Q: The target is an acetyltransferase from an unclassified Nitrobacter, possibly a single domain of it.

Target sequence: MKRRTGRQRDVAKIPPEHDGCQHNPVTIRQAKDGDLEDIIKLVEDVVAETYGHLFEEIPPVPIDRPWIRCWVAETEGQIVGIGLAIRDWITDMWVRPQFRSIGVGTALLDRLEAQVVKNRYATARLRVVSNNKAAFRFYLRHGWRASTRCPHESWDFEMINMVKDFNMSGSI

Starting nanobody, numbered sequentially along the chain: EVQLVESGGGLVQAGGSLGLSCSASGLTFSSYAMGWYRQAPGKQREFVARIKWNGSTKYADTVKGRFTISRDNAKNTVYLQMNSLKPEDTAVYYCSSSSFPNPSYWGQGTLVTVSS

A model of the two together, with the target as the first chain:
Amino acid sequence: MKRRTGRQRDVAKIPPEHDGCQHNPVTIRQAKDGDLEDIIKLVEDVVAETYGHLFEEIPPVPIDRPWIRCWVAETEGQIVGIGLAIRDWITDMWVRPQFRSIGVGTALLDRLEAQVVKNRYATARLRVVSNNKAAFRFYLRHGWRASTRCPHESWDFEMINMVKDFNMSGSI
Amino acid sequence: EVQLVESGGGLVQAGGSLGLSCSASGLTFSSYAMGWYRQAPGKQREFVARIKWNGSTKYADTVKGRFTISRDNAKNTVYLQMNSLKPEDTAVYYCSSSSFPNPSYWGQGTLVTVSS
């Protein structure tokens, strides 16, 4: 049984996309074999757009990561976001800029948190670049908390480690 | 499954040299930054050297000029040549591999002891 998280109430008024265009529904699904090149390209593009200014040379996307296990957000046949959880870590969450603020990140994060619980962990972990204030505030709004700050092992910027605890008694 | 295996540790006299290597498996080696860190008993793990996929290097000030990091992508191996060793270089040396933004993979370490 799937889903159904209506948002019915509430509702305040929710304006449409600021350019006045209607946007097609975005669906969340698991990756399939034919998606891998598009997933890698999306990660390359979003890393470059979001963090390119932090690097002298943008890091290559690790092709050996199990991208086939990720969740994808798709609209009109195009992958516009992805999320990957490995064990208790949310290792990747990437959403194309024009699809931010319409709930794609929330939908992906919900599936990733559920995956961590399905993996039998009571605490999920992630880290975010400290100067990406939008991402940091996004995770705070979704119940994540900062735990430690540390330099990145390979580059000259700081990461914020974040955690979220789950109630396992009713979920399993 | 990613594995990093260090080798080449041992006992060496002050002023001597020692070469460490780290073999990587289960990853696309050429896409990762590779590094060496060390931890003396009772101390925090500290950075020693790093080499990126494009060959650029960085060294801790305490080893600059004495240690050289290099990589061989065909052999999936990173090396640390340590010259002019001092007793203060005594530590367990760890190999690491990094990609953005995920946590690094680590080896089990190899002990280097520098006697005076």

A: All structures and binding outcomes here are computed predictions, not measurements.

Q: Trial 1 makes W53->H in the binder's CDR2 and S104->G in CDR3. The start has no reliable pose, so their earlier contacts are unknown. What happens?

A: The pair gives a predicted gain and becomes the current lead. H53 rests on the target's P59 and P60, while G104 makes no consistent contact. A smaller ring may fit the prolines better, but neither edit can be credited alone.

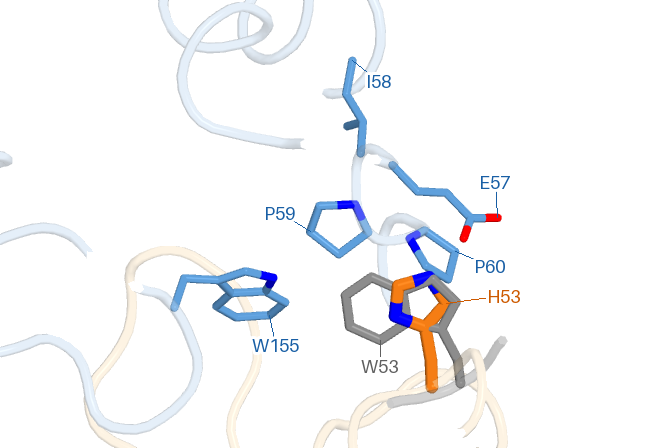
W53->H near target P59 and P60, with the old side chain gray, the new one orange and target residues blue. Here and below, any dashes link polar atoms that lie close in one sampled model; the discussion ignores those that don't recur across predictions.

Q: Trial 2 is K52->L in CDR2, where lysine lies against target W155. How does leucine compare?

A: The predicted gain is large, and L52 is carried forward. It touches target S154 as well as W155, probably covering the indole without the cost of burying a charge.

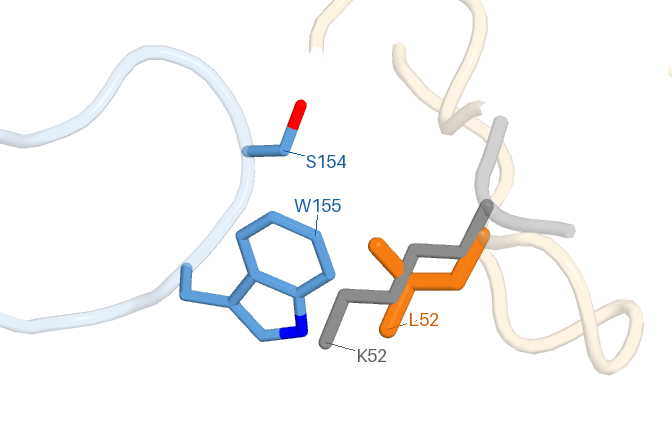
K52->L beside target S154 and W155.

Q: Trial 3 tries A33->S in CDR1. Alanine only grazes target S154 and W155. Does a hydroxyl matter?

A: It brings a predicted loss. Serine grazes the same residues and finds no hydrogen bond across the interface, so its polarity may go unrewarded.

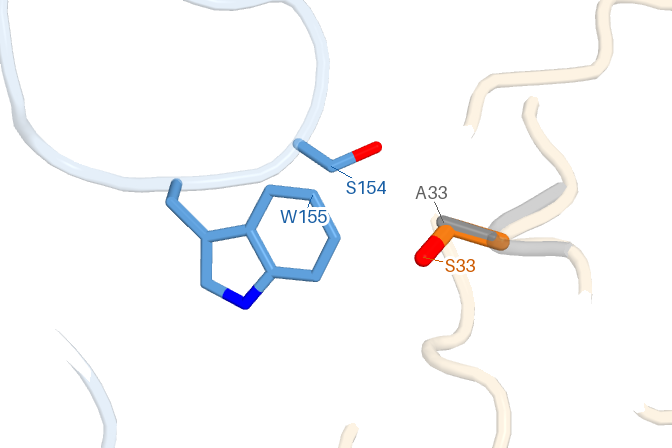
A33->S near target S154 and W155.

Q: What about trial 4, S31->N in CDR1, where serine sits against target P60?

A: The prediction is essentially unchanged, and S31 stays. Asparagine adds contact with target P62 and a hydrogen bond to the I63 backbone, with no evident benefit.

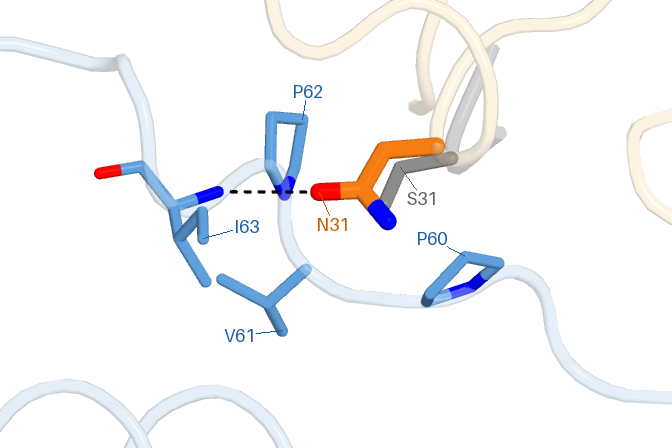
S31->N beside target P60, P62 and I63.

Q: Trial 5 pairs R50->L in CDR2 with N102->S in CDR3. Arginine touches target S154 and hydrogen-bonds to its backbone; asparagine touches target T91 and bonds through its own backbone to R127. The result?

A: A large predicted loss. L50 still touches S154 but cannot make the hydrogen bond. S102 keeps the R127 link and trades T91 for a bond to target R65. Losing arginine's bond is a plausible cause, though the edits are not separated.

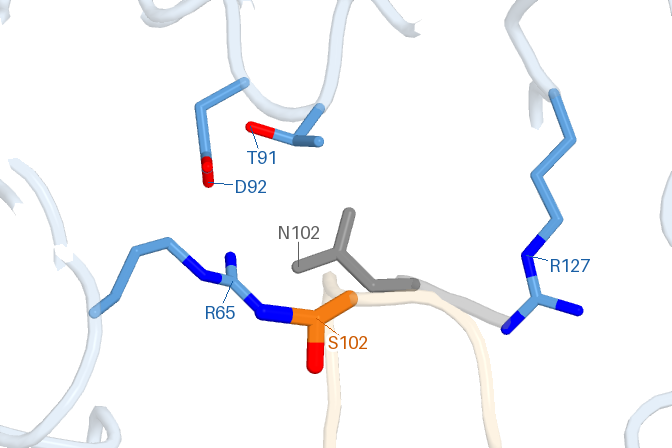
N102->S among target R65, T91 and R127.

Q: Trial 6 combines L27->V in CDR1, where leucine brushes target D64, with R50->T, replacing the arginine bonded to target S154. How does it fare?

A: This pair is a predicted loss. V27 still brushes D64, and T50 hardly reaches target E153 and S154. Although binder N102 gains a bond to target R65, threonine seems too short to do arginine's job.

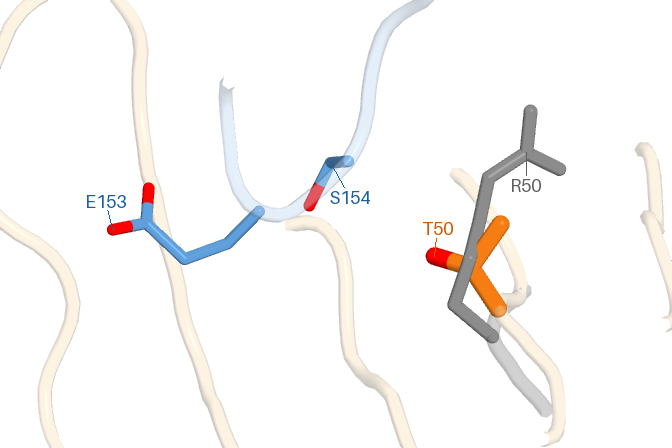
R50->T near target E153 and S154.

Q: Trial 7 makes H53->R and, in CDR3, F100->A. Histidine lies on target P59 and P60, and phenylalanine nestles among V47, Y51, F55, V129, W155 and F157. What follows?

A: The predicted loss is large, and no dependable pose remains. Emptying that hydrophobic pocket is a likely cause, but the charge added at binder position 53 may contribute.

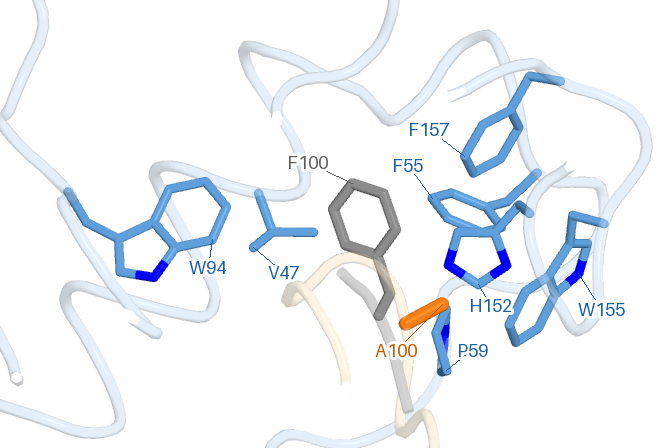
F100->A amid target V47, F55, W155 and F157.

Q: Trial 8 changes that pocket residue with F100->L and adds P101->W. The proline touches target W94 and has a backbone bond to R127. What is predicted?

A: A loss. Of the pocket contacts, L100 retains only F55 and F157, while gaining a backbone bond to target H152. W101 keeps proline's contacts and adds target P62 and D92. The extra contacts may not compensate for a less filled pocket.

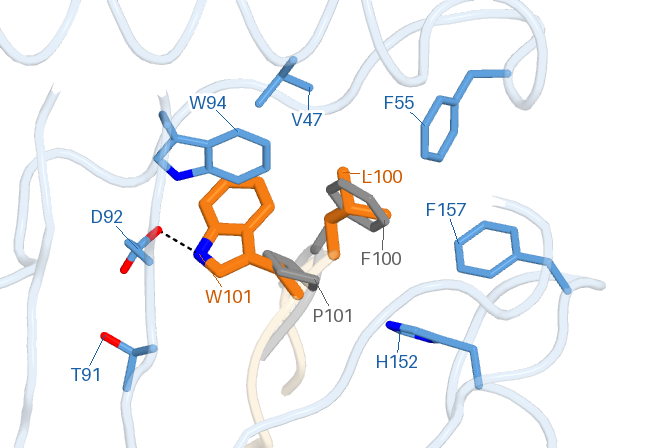
F100->L and P101->W near target F55, D92, W94 and F157.

Q: Trial 9 makes S99->Y and N102->G in CDR3. Serine skims target P62, H152 and W155; asparagine contacts T91 and R127. How do they do?

A: Together they yield a predicted gain and join the current lead. Y99 lies along target P59, P60 and P62, hydrogen-bonds to the P59 backbone and links its own backbone to H152. G102 keeps the R127 bond. Binder T28 gains bonds to the target's I63 and D64 backbone, and H53 to that of E57, though F100 loses V129 and F157. Aromatic rings pack well against prolines, which may explain the gain, but glycine could share the credit.

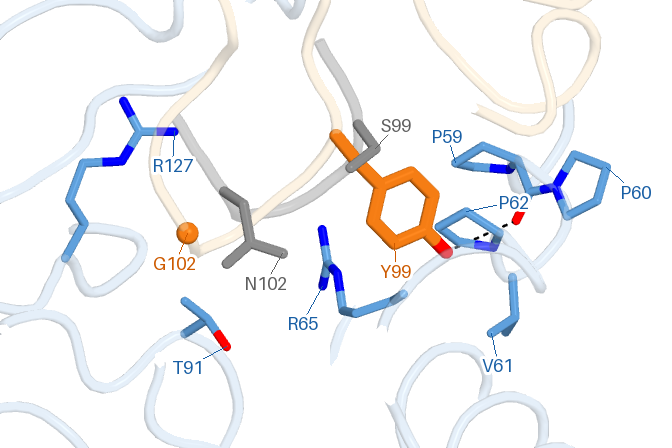
S99->Y and N102->G near target P59, P60, P62 and R127.

Q: Trial 10 revisits S31->N, with serine now touching target P60 and P62. What happens in this setting?

A: This time there is a predicted loss. N31 touches only P60. Binder Y99 gains target R65 and D92, but the bonds newly made by T28 and H53 disappear. The longer side chain may displace a loop that now fits more closely.

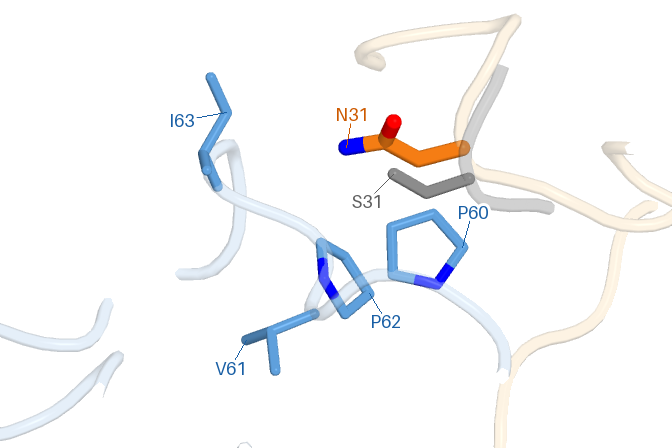
S31->N alongside target P60 and P62.

Q: Trial 11 pairs R50->T with Y99->L, replacing the arginine on target S154 and the tyrosine along P59, P60 and P62. The outcome?

A: The design suffers a large predicted loss. T50 touches S154 without bonding. L99 keeps P62 and the H152 backbone link but leaves P59 and P60, and binder T28 loses its bonds to the target backbone. Both replacements probably lack the reach and polar tip of the originals.

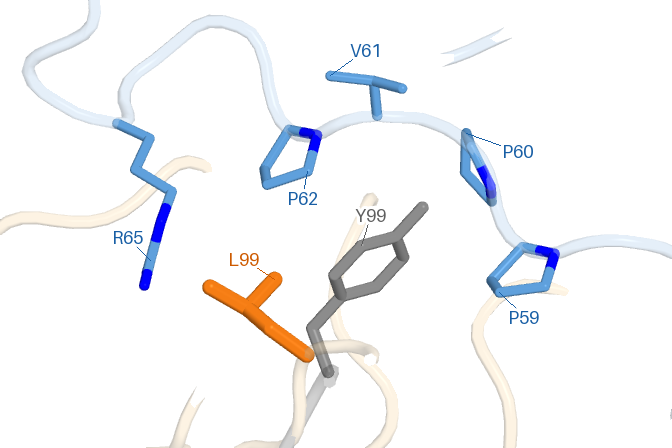
Y99->L beside target P59, P60 and P62.

Q: Trial 12 is F100->Y alone. The ring currently contacts target V47, Y51 and F55. What does a hydroxyl do?

A: It produces a predicted loss. Y100 hydrogen-bonds to Y51 and adds target W94, V129, F157 and M159, but leaves V47. Binder Y99 loses its bonds to target P59 and H152, so accommodating the hydroxyl may pull the neighbouring residue out of place.

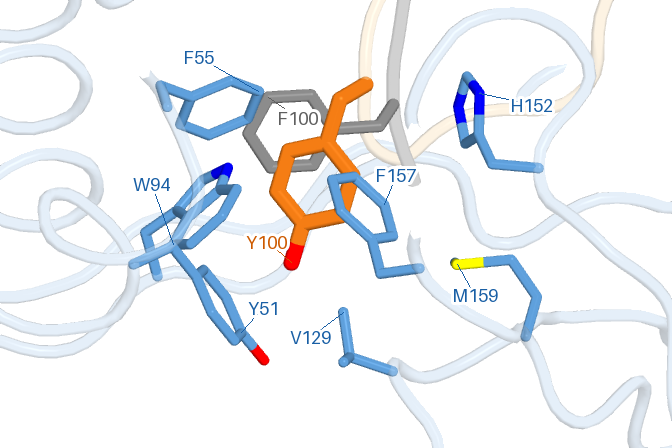
F100->Y among target Y51, F55, W94 and M159.

Q: Trial 13 makes Y99->I, replacing the ring on target P59, P60 and P62. How does a branched side chain compare?

A: A large loss is predicted. I99 touches only P62, with no bond to P59 or H152, and binder T28 loses its bonds to the target backbone. This single edit shows that tyrosine matters here, and suggests that hydrophobicity alone is insufficient.

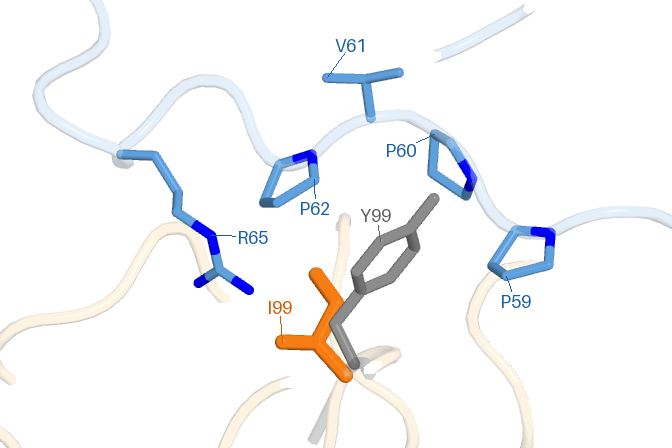
Y99->I near target P59, P60 and P62.

Q: Trial 14 combines N54->L in CDR2 with Y99->E. Asparagine hydrogen-bonds to target E57, and tyrosine covers the prolines. What comes of it?

A: The pair shows a large predicted loss. L54 touches E57 without bonding. E99 forms a salt bridge with target R65 and backbone bonds to R127 and H152, but abandons the prolines. The charge pair apparently cannot make up for the lost packing and hydrogen bonds.

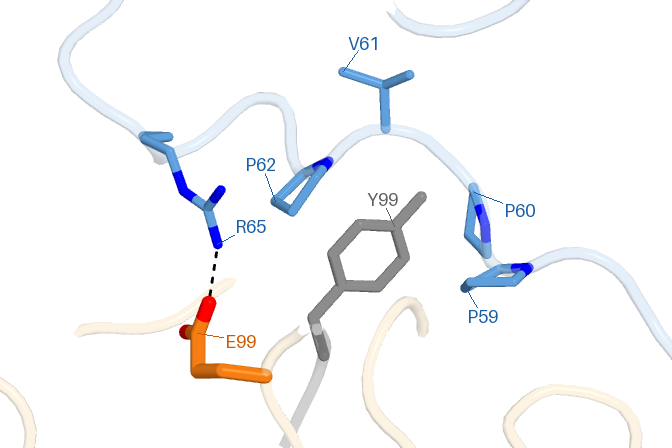
Y99->E near target P59, P62 and R65.

Q: Trial 15 makes R50->Y and, in CDR3, P103->W. Arginine bonds to the target's S154 backbone, and proline rests on W89. How do the aromatics fare?

A: They bring a large predicted loss. Y50 preserves the S154 bond and adds target W155, whereas W103 leaves W89 and only skims R65 and R127. Binder T28 also loses its hold on the target backbone. Removing proline may reshape CDR3, though Y50 could also be responsible.

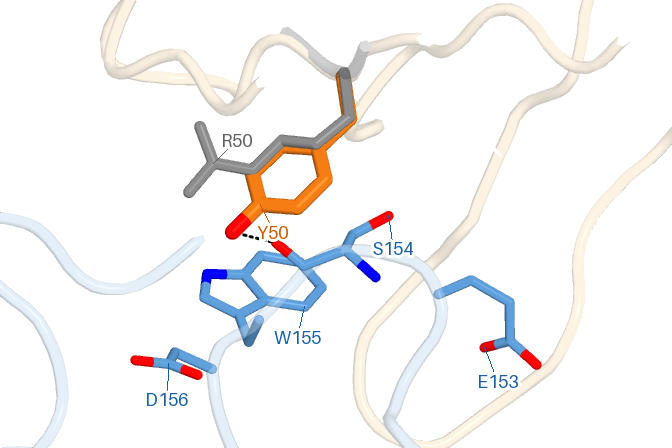
R50->Y beside target S154 and W155.

Q: Trial 16 restores two starting residues with H53->W and Y99->S. Histidine and tyrosine both touch target P59 and P60, bonding to the E57 and P59 backbone respectively. What happens?

A: The predictions show a large loss. W53 spreads across target I58, P59, P60 and W155 without the E57 bond, and S99 touches only P62. Bulk at position 53 seems unable to stand in for tyrosine at 99.

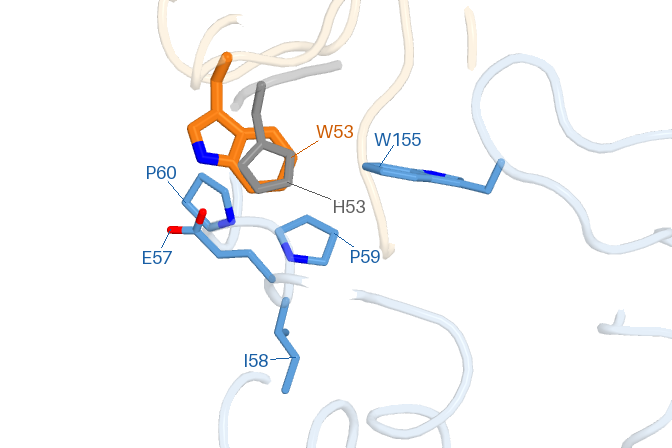
H53->W among target E57, I58, P59, P60 and W155.

Q: Trial 17 pairs L27->G with G102->S. Leucine lightly touches target D64, and glycine's backbone bonds to R127. Where does that leave the design?

A: With a predicted loss. G27 stays marginal, while S102 keeps R127, touches target T91 and bonds to R65. Binder T28 loses its bonds to the target's I63 and D64 backbone, perhaps because a neighbouring glycine loosens CDR1.

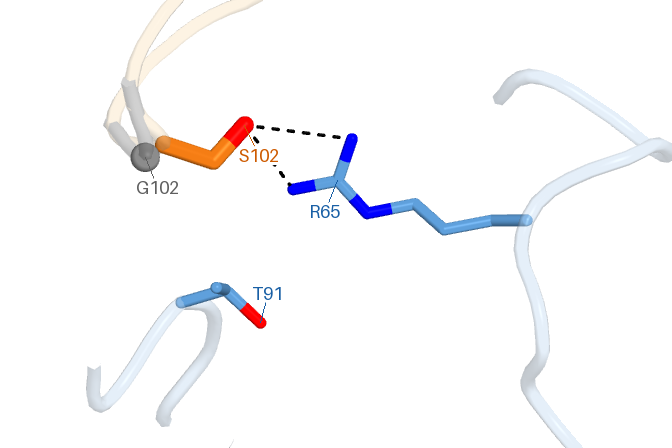
G102->S near target R65 and T91.

Q: Trial 18 makes T28->D in CDR1 and L52->V. Threonine hydrogen-bonds to target I63 and D64, and leucine touches S154 and W155. What is the effect?

A: It is a predicted loss. D28 retains some of the bonding but puts a negative charge beside D64, and V52 loses S154. Repulsion and reduced coverage could each contribute.

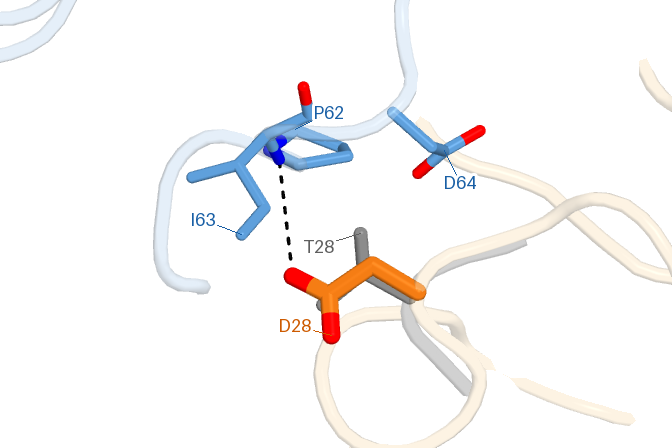
T28->D beside target I63 and D64.

Q: Which design is best overall?

A: The lead from trial 9, carrying K52->L, W53->H, S99->Y, N102->G and S104->G. Its predicted gain over the start is large, though confidence in the modelled interface is moderate.

Final sequence: EVQLVESGGGLVQAGGSLGLSCSASGLTFSSYAMGWYRQAPGKQREFVARILHNGSTKYADTVKGRFTISRDNAKNTVYLQMNSLKPEDTAVYYCSSSYFPGPGYWGQGTLVTVSS

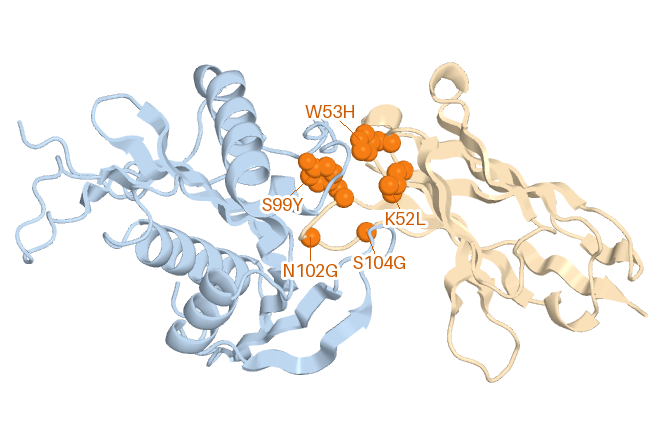
The final complex, with the target pale blue, the binder pale orange and side chains differing from the start as orange spheres.

Q: What does this target want from a binder?

A: The predictions favor two aromatics in the binder's CDR3: tyrosine at 99, lying along target P59, P60 and P62, and phenylalanine at 100, in the pocket of V47, Y51 and F55. Binder P101 and G102 follow with backbone bonds to target R127, and P103 rests on W89.

In CDR2, they favor leucine at 52 against target W155, with R50 bonding to the S154 backbone and H53 and N54 to E57, although those three were only changed alongside other edits. In CDR1, they favor small residues at 31 and 33 and a neutral hydrogen-bonding T28 facing target I63 and D64.

They disfavor aliphatic or charged replacements at binder position 99, a smaller side chain or added hydroxyl at 100, lysine at 52, and possibly an acid beside target D64. Added contacts often fail to help when existing backbone hydrogen bonds are lost with them.